Reading side-chain swaps in a nanobody against ribonuclease P protein

The target is the ribonuclease P protein component from Varibaculum.

Target sequence: MLPQANRLKKSADFSQVFRRGNSAGNQLMVVHHLPDQLGTAEPLVGFVVPKRNLPRAVDRNRIKRQLRALSAGRIQKFGSGSITVVRALGKAKNASYPQLGAALDQALARAQAKGKK

Starting nanobody, numbered sequentially like the target: EVQLVESGGGLVQPGRSLTLSCAASGFTVKYSYMGWYRQAPGKQRELVAAIDLDGINYADSVKGRFTISRDNAKNSIYLQMNSLRPEDTALYYCARDDSAYFEDGETVWGQGTQVTVSS

Folding the sequences together gives this model.
């Protein structure tokens, strides 16, 4: 479970990351990553599991839990002071836990690479 | 600041075509839920077409006649309206709808562009 200290909660912060963040995606998710917003503080990670593409609540709740757990195990990879939003795509409902993890690693790395230089 | 600027509205005869444009600034259209909405006099605003990375959605009344598209390089969306009917007459709005993604999301609206279909 992702600790409260690492959870992005405010709507304005989601909007900022969507607007200003570096983004990369795959078939399962899009990662929006905004570095250097909080100094040396713990990274914040938020999750978007859109009802439009995942209409069943059971699927949305499961994917959100899985992404929170995967992010907790990878919290060091997000980088101090960063704000990240992970947005699930429709195909995420059919992905295994390892597949979601690999997709998160790939998309996060790609988004971070865009923010360098 | 986030801005949406619609253009391309006008007066046209039934059966003709129009293309609406929406230029966005202050955010990236590619990763946003973007839509065209319309409001006829005395009616509530309704969704016409929407686009994001998961796909495209159309209102039943415009399927097969209207096409939404996105140009990432120009940070713009478009609505190609073919086979226009008098009942398509409305003020058309471009919007970014964050409520598609989270409950407290806000909608950012453009000023609207008038489409009038009349003999």
């Amino acid at each position: 479970m992702l600790p409260q200290a690492n959870r992005l909660k405010k709507s304005a912060d989601f909007s900022q990351v969507f607007r200003r963040g570096n983004s990369a995606g795959n078939q399962l998710m899009v990662v929006h990553h905004l570095p250097d917003q909080l100094g040396t503080a713990e990274p914040l990670v938020g999750f978007v599991v859109p009802k439009r593409n995942l209409p069943r609540a059971v699927d949305r709740n499961r994917i959100k839990r899985q992404l929170r757990a995967l992010s907790a195990g990878r919290i060091q990879k997000f980088g101090s002071g960063s704000i990240t939003v992970v947005r699930a795509l429709g195909k995420a409902k059919n992905a295994s836990y390892p597949q979601l993890g690999a997709a998160l690693d790939q998309a996060l790395a790609r988004a971070q690479a865009k923010g360098k230089k | 600041e986030v801005q949406l600027v619609e253009s391309g509205g006008g007066l046209v005869q039934p059966g003709r075509s129009l293309t609406l444009s929406c230029a966005a600034s202050g955010f990236t259209v590619k990763y946003s839920y973007m839509g065209w909405y319309r409001q006829a006099p005395g009616k509530q605003r309704e969704l016409v077409a929407a686009i994001d990375l998961d796909g495209i959605n159309y209102a039943d009344s415009v399927k097969g006649r209207f096409t939404i598209s996105r140009d990432n390089a120009k940070n713009s969306i478009y609505l190609q309206m073919n086979s226009l009917r008098p009942e398509d007459t409305a003020l058309y709005y471009c919007a970014r709808d964050d409520s598609a993604y989270f409950e407290d999301g806000e909608t950012v609206w453009g000023q609207g562009t008038q489409v009038t279909v009349s003999s």

Every structure and binding effect described here is computed, and none is measured.

Do D52H, A100K and Y101R reduce the binder's affinity? Binder Asp52 and Ala100 only graze target Asn53 and Pro50, respectively, while Tyr101 in CDR3 rests against target Phe18, Pro50 and Arg87.

Prediction: Yes, they reduce it, and the starting design stays. No reliable bound arrangement emerges. Added positive charge may be unwelcome near target Arg87.

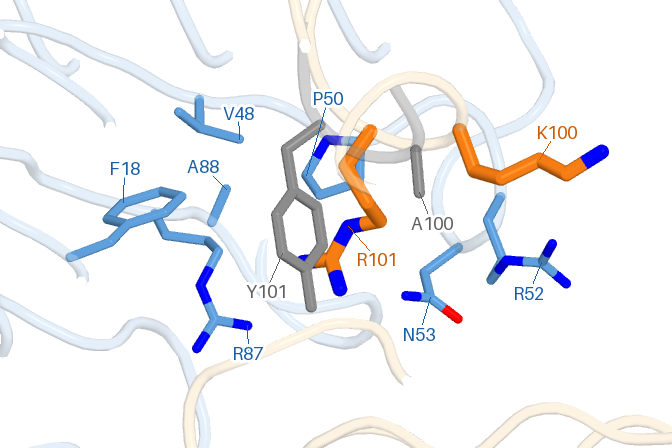
Y101R and A100K, overlaid on the earlier pose near target Phe18, Pro50 and Arg87, with old side chains gray, new ones orange and target residues blue. The close-ups each come from a single predicted structure, whose polar contacts are dashed; a bond that most other predictions lack is treated as absent in the text.

Do G26R, D54G and N57D strengthen the binder's hold? Binder Gly26 and Asn57 have no lasting contacts, but Asp54 in CDR2 lies against target Leu89 and hydrogen-bonds to Asn53 and the Gly90 backbone.

Prediction: No, binding gets weaker. The variant's placement is uncertain, perhaps because glycine has no side chain to accept hydrogen bonds.

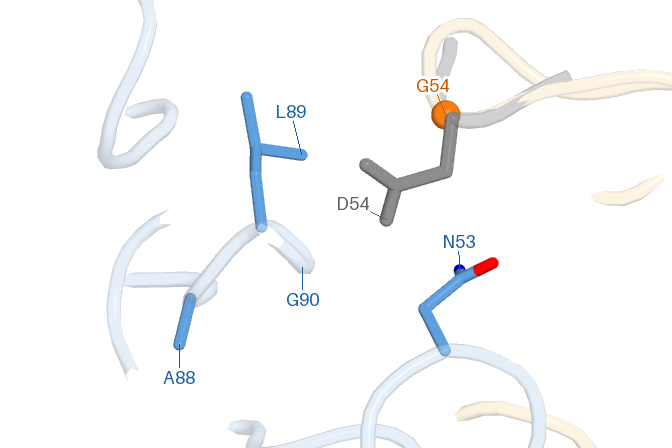
D54G, overlaid on the earlier pose near target Asn53, Leu89 and Gly90.

Claim: with D54L alone, replacing that same hydrogen-bonding aspartate, the binder holds about equally well. True or false?

Prediction: False; the variant binds worse, with no dependable pose. Leucine is similar in size but nonpolar, suggesting that polar contacts matter here despite the neighboring target Leu89.

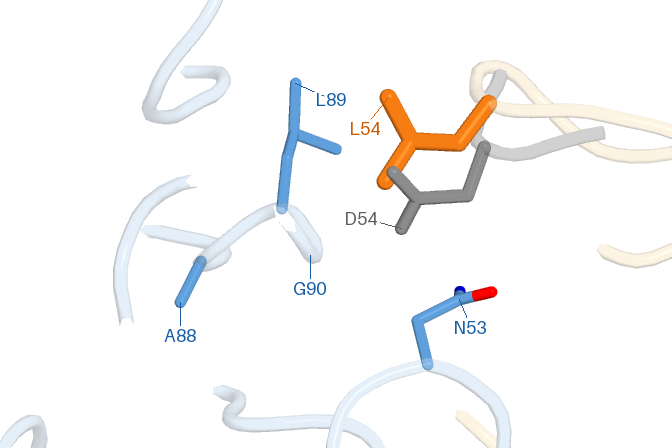
D54L, overlaid on the earlier pose near target Asn53, Leu89 and Gly90.

What would you expect from Y33Q, given that Tyr33 in the binder's CDR1 leans on target Arg52?

Prediction: Expect weaker binding. The complex is poorly defined. An aromatic ring probably offers arginine's flat, charged group a better surface than glutamine does.

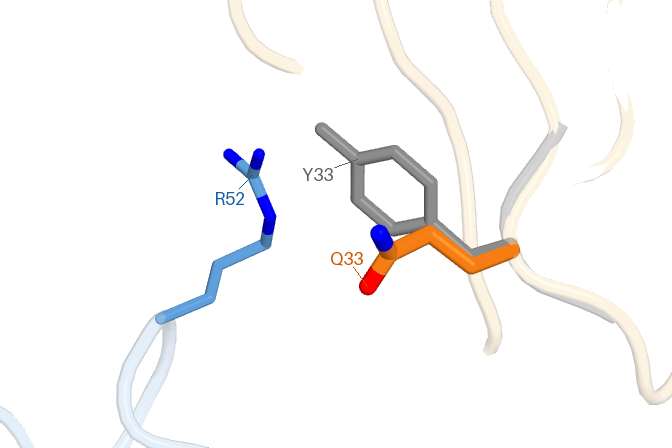
Y33Q, overlaid on the earlier pose beside target Arg52.

Are G26E, F27E and Y101W deleterious to binding? Binder Gly26 and Phe27 make no consistent contact, whereas Tyr101 meets target Phe18, Pro50 and Arg87.

Prediction: Yes, deleterious. No clear binding mode appears. Tryptophan may be too bulky, or losing Phe27 may unsettle CDR1.

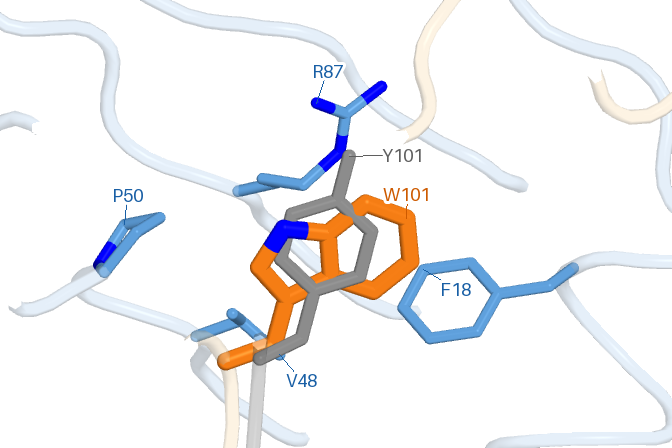
Y101W among target Phe18, Val48, Pro50 and Arg87.

Is a variant with Y33D and F102Y stronger than the best design so far? Binder Tyr33 contacts target Arg52, and Phe102 in CDR3 sits against Phe14 and Phe18 on a target helix.

Prediction: No, weaker, and its position is unresolved. Possible costs are the lost ring at 33 and a hydroxyl brought into a nonpolar patch.

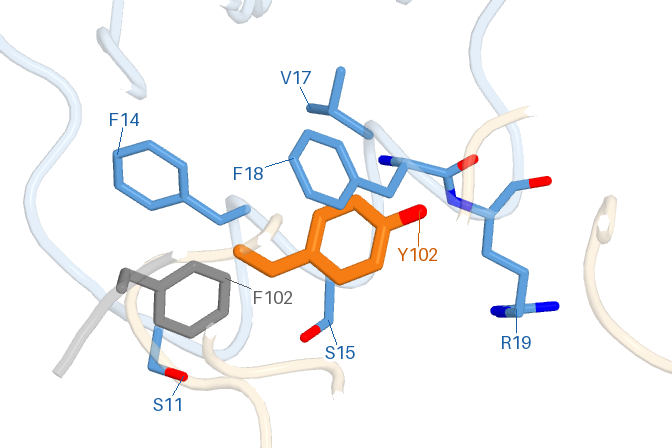
F102Y, overlaid on the earlier pose near target Phe14, Ser15 and Phe18.

Do L53V, D54G and D98P reduce affinity? Binder Leu53 brushes target Val30, Asp54 hydrogen-bonds to target Asn53 and Gly90, and Asp98 has no regular partner.

Prediction: Yes, they reduce it, so the starting design still stands. The variant cannot be placed reliably. Losing Asp54 is again a suspect, though proline could also distort CDR3.

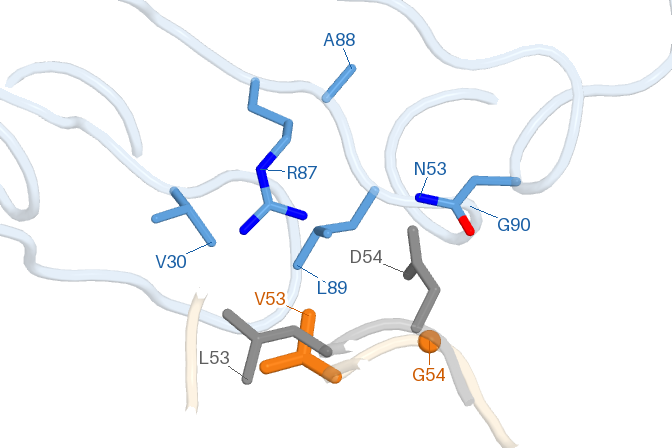
D54G and L53V near target Val30, Asn53, Leu89 and Gly90.

Do D52E, A100V and Y101F strengthen the hold? Binder Asp52 and Ala100 just reach target Asn53 and Pro50, while Tyr101 lies against target Phe18, Pro50 and Arg87.

Prediction: Yes, greatly, and all three swaps carry forward. Binder Glu52 forms a salt bridge with target Arg52, which Val100 lightly touches. Phe101 meets target Phe18, Val48 and Arg87, and binder Glu103 gains a backbone hydrogen bond to target Ser11. Glutamate's longer reach plausibly helps, but this step cannot apportion the credit.

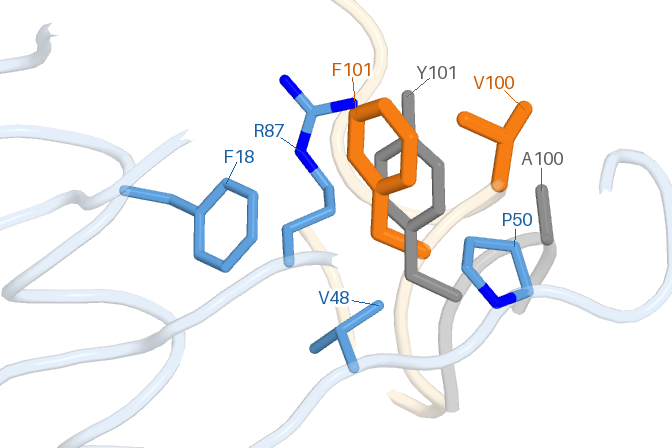
Y101F and A100V near target Phe18, Val48, Pro50 and Arg87.

Claim: D104Q, replacing a CDR3 aspartate that skims target Ser11 and Ser15, leaves binding about equal. True or false?

Prediction: False; the variant binds better and becomes the best design so far. Gln104 hydrogen-bonds to target Ser11, probably because its longer, neutral side chain reaches the helix more comfortably.

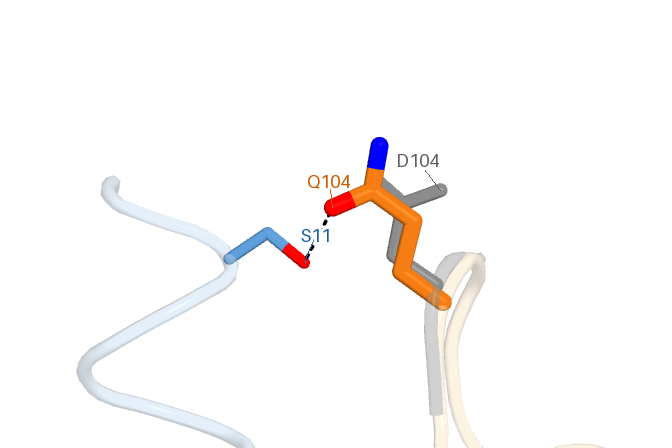
D104Q beside target Ser11.

What would you expect from D98L, now that Asp98 in CDR3 rests on target Phe18?

Prediction: Expect weaker binding. Leucine still meets Phe18, but binder Leu53 loses its packing against target Leu89, and Gln104 loses its bond to target Ser11. A swap that looks suitable locally may shift the loop or the whole binder.

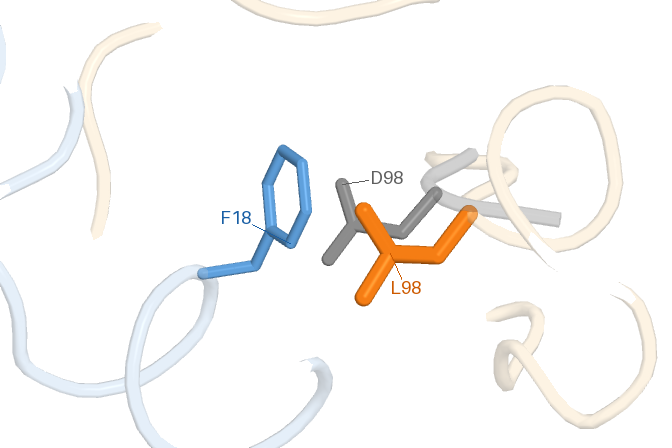
D98L beside target Phe18.

Are E52F, D54Y and R96Y deleterious? Binder Glu52 pairs with target Arg52 and, like Asp54, hydrogen-bonds to target Asn53. Binder Arg96 grazes target Phe18 and Arg19.

Prediction: Yes, severely. No trustworthy pose remains, likely because bulky rings replace two acids suited to this polar target loop.

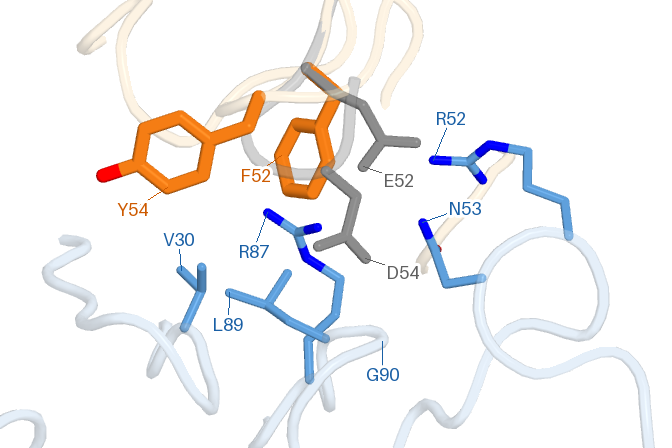
E52F and D54Y, overlaid on the earlier pose near target Arg52, Asn53 and Leu89.

Is a variant with V100E and Q104D stronger than the best design so far? Binder Val100 touches target Arg52 and makes a backbone hydrogen bond to it, while Gln104 bonds to target Ser11.

Prediction: No, far weaker, with no settled placement. Q104D undoes an earlier gain, and glutamate at 100 may fit less well than compact valine, despite the nearby positive charge.

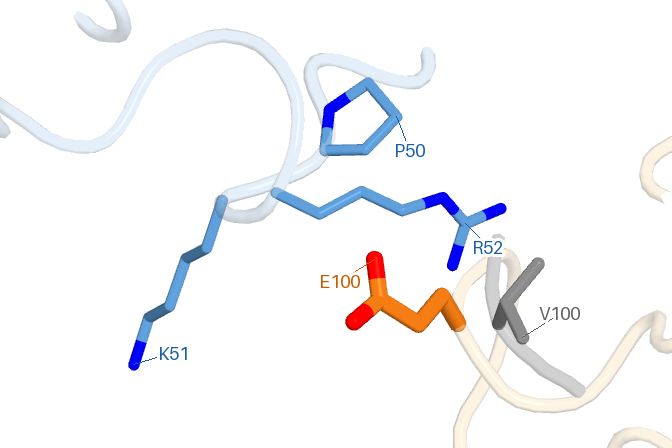
V100E near target Pro50, Lys51 and Arg52.

Do E52D, D98E and F101Y reduce affinity? Binder Glu52 pairs with target Arg52, Asp98 touches target Phe18, and Phe101 meets target Phe18, Val48 and Arg87.

Prediction: Yes, sharply. Yet Asp52 keeps the salt bridge, Glu98 keeps its packing, and Tyr101 adds contact with target Pro50 and a hydrogen bond to Arg87. Binder Val100 stops packing against target Arg52, but the contacts do not explain so large a drop.

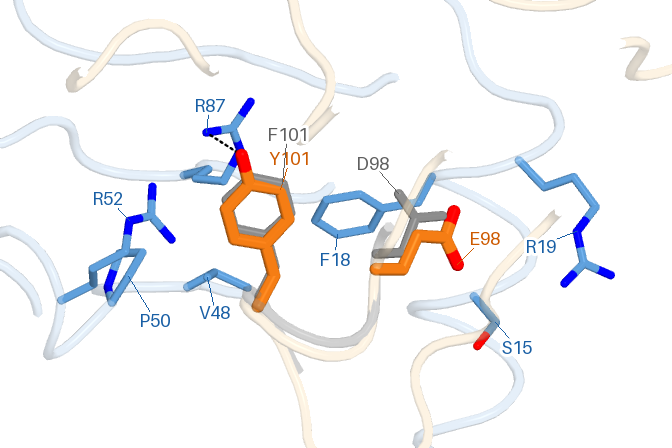
F101Y and D98E near target Phe18, Val48, Pro50 and Arg87.

Do Y31Q and R96W strengthen the hold? Tyr31 in CDR1 covers target strand residues Ser23, Ala24, Gly25 and Val30, with a backbone hydrogen bond to Arg87. Binder Arg96 only brushes target Phe18 and Arg19.

Prediction: No, binding gets much weaker, and the pose becomes uncertain. Glutamine probably cannot cover the strands as a ring does, although tryptophan's bulk may contribute.

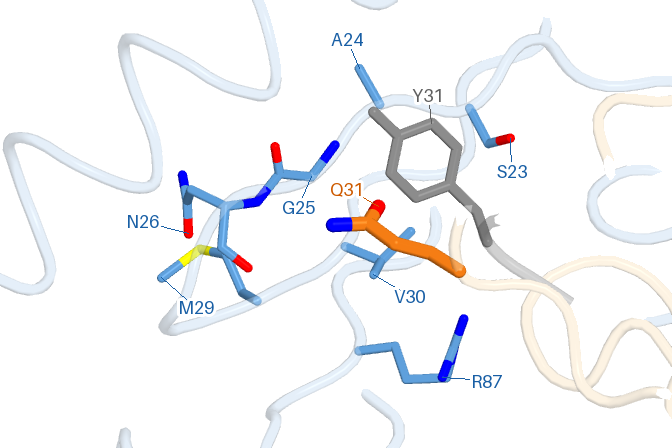
Y31Q, overlaid on the earlier pose near target Ser23, Ala24, Gly25 and Val30.

Claim: D54L, F101E and F102M leave binding about equal. Binder Asp54 bonds to target Asn53 and Gly90, and both phenylalanines press against target Phe18. True or false?

Prediction: False; the variant binds far worse and lacks a convincing pose. D54L is already unfavorable alone in the starting design, and removing both rings likely compounds the loss.

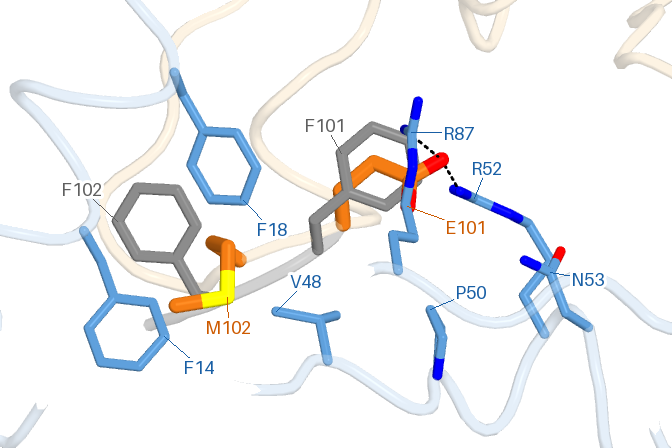
F101E and F102M near target Phe14, Phe18, Val48 and Arg87.

What would you expect from Y31F and R96K? Binder Tyr31 lies across the target strands from Ser23 to Gly25 and at Val30, and Arg96 skims target Phe18 and Arg19.

Prediction: Expect roughly unchanged binding, and neither swap is kept. Phe31 preserves tyrosine's contacts, including the backbone bond, while Lys96 grazes target Phe18. The ring at 31 appears to matter more than its hydroxyl.

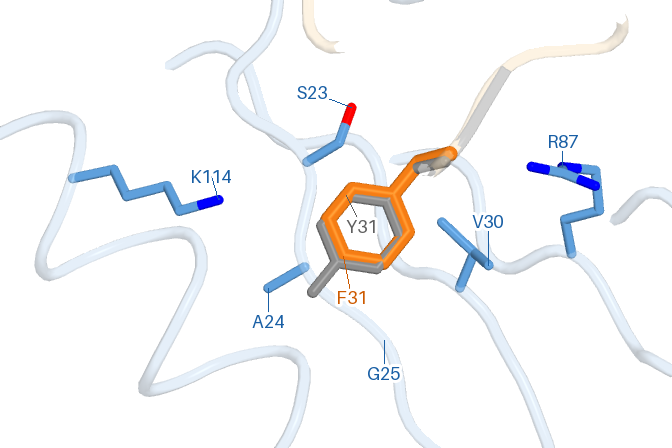
Y31F near target Ser23, Ala24, Gly25, Val30 and Arg87.

Are S32R and F101Y deleterious? Ser32 in CDR1 has no stable partner, while binder Phe101 sits against target Phe18, Val48 and Arg87.

Prediction: No; they are advantageous, and both are kept. Arg32 lies against target Phe18 and hydrogen-bonds to its backbone. Tyr101 retains the ring's contacts and adds a hydrogen bond to target Arg87. Either swap could supply the gain, and F101Y also appears in a much weaker variant, so its own worth is unsettled.

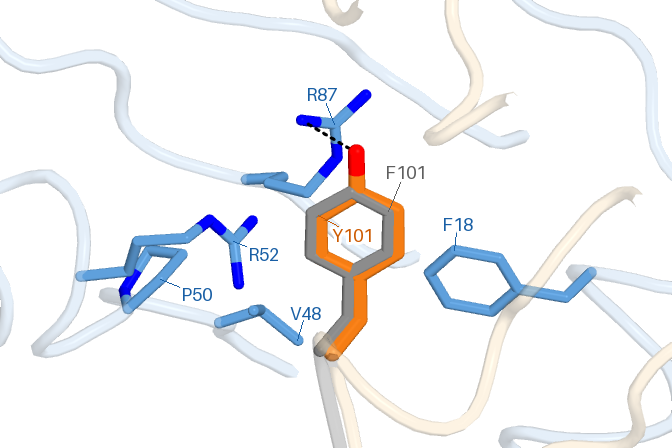
F101Y near target Phe18, Val48 and Arg87.

The best design overall carries S32R, D52E, A100V and D104Q, with tyrosine restored at 101, and is predicted to bind far better than the start.

Final sequence: EVQLVESGGGLVQPGRSLTLSCAASGFTVKYRYMGWYRQAPGKQRELVAAIELDGINYADSVKGRFTISRDNAKNSIYLQMNSLRPEDTALYYCARDDSVYFEQGETVWGQGTQVTVSS

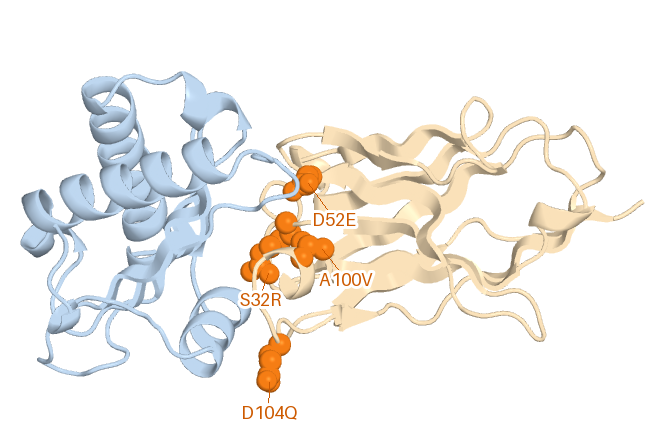
The whole final complex, with the target pale blue, the binder pale orange and side chains that differ from the start as orange spheres.

The predictions favor aromatic rings at four binder positions: tyrosine or phenylalanine at 31 over the target strands, tyrosine at 33 against target Arg52, tyrosine or phenylalanine at 101 among target Phe18, Val48 and Arg87, and phenylalanine at 102 against target Phe14 and Phe18.

Around these rings, they favor binder Asp54 for hydrogen bonds to target Asn53 and Gly90, Gln104 for target Ser11, and Asp98 beside target Phe18, each supported by a single swap. Binder Glu52 and Val100 at target Arg52, and Arg32 at target Phe18, are favored only as parts of combinations.

The predictions disfavor replacing binder Asp54, trading interface rings for charged or flexible side chains, and making position 98 hydrophobic merely because a target phenylalanine lies next to it.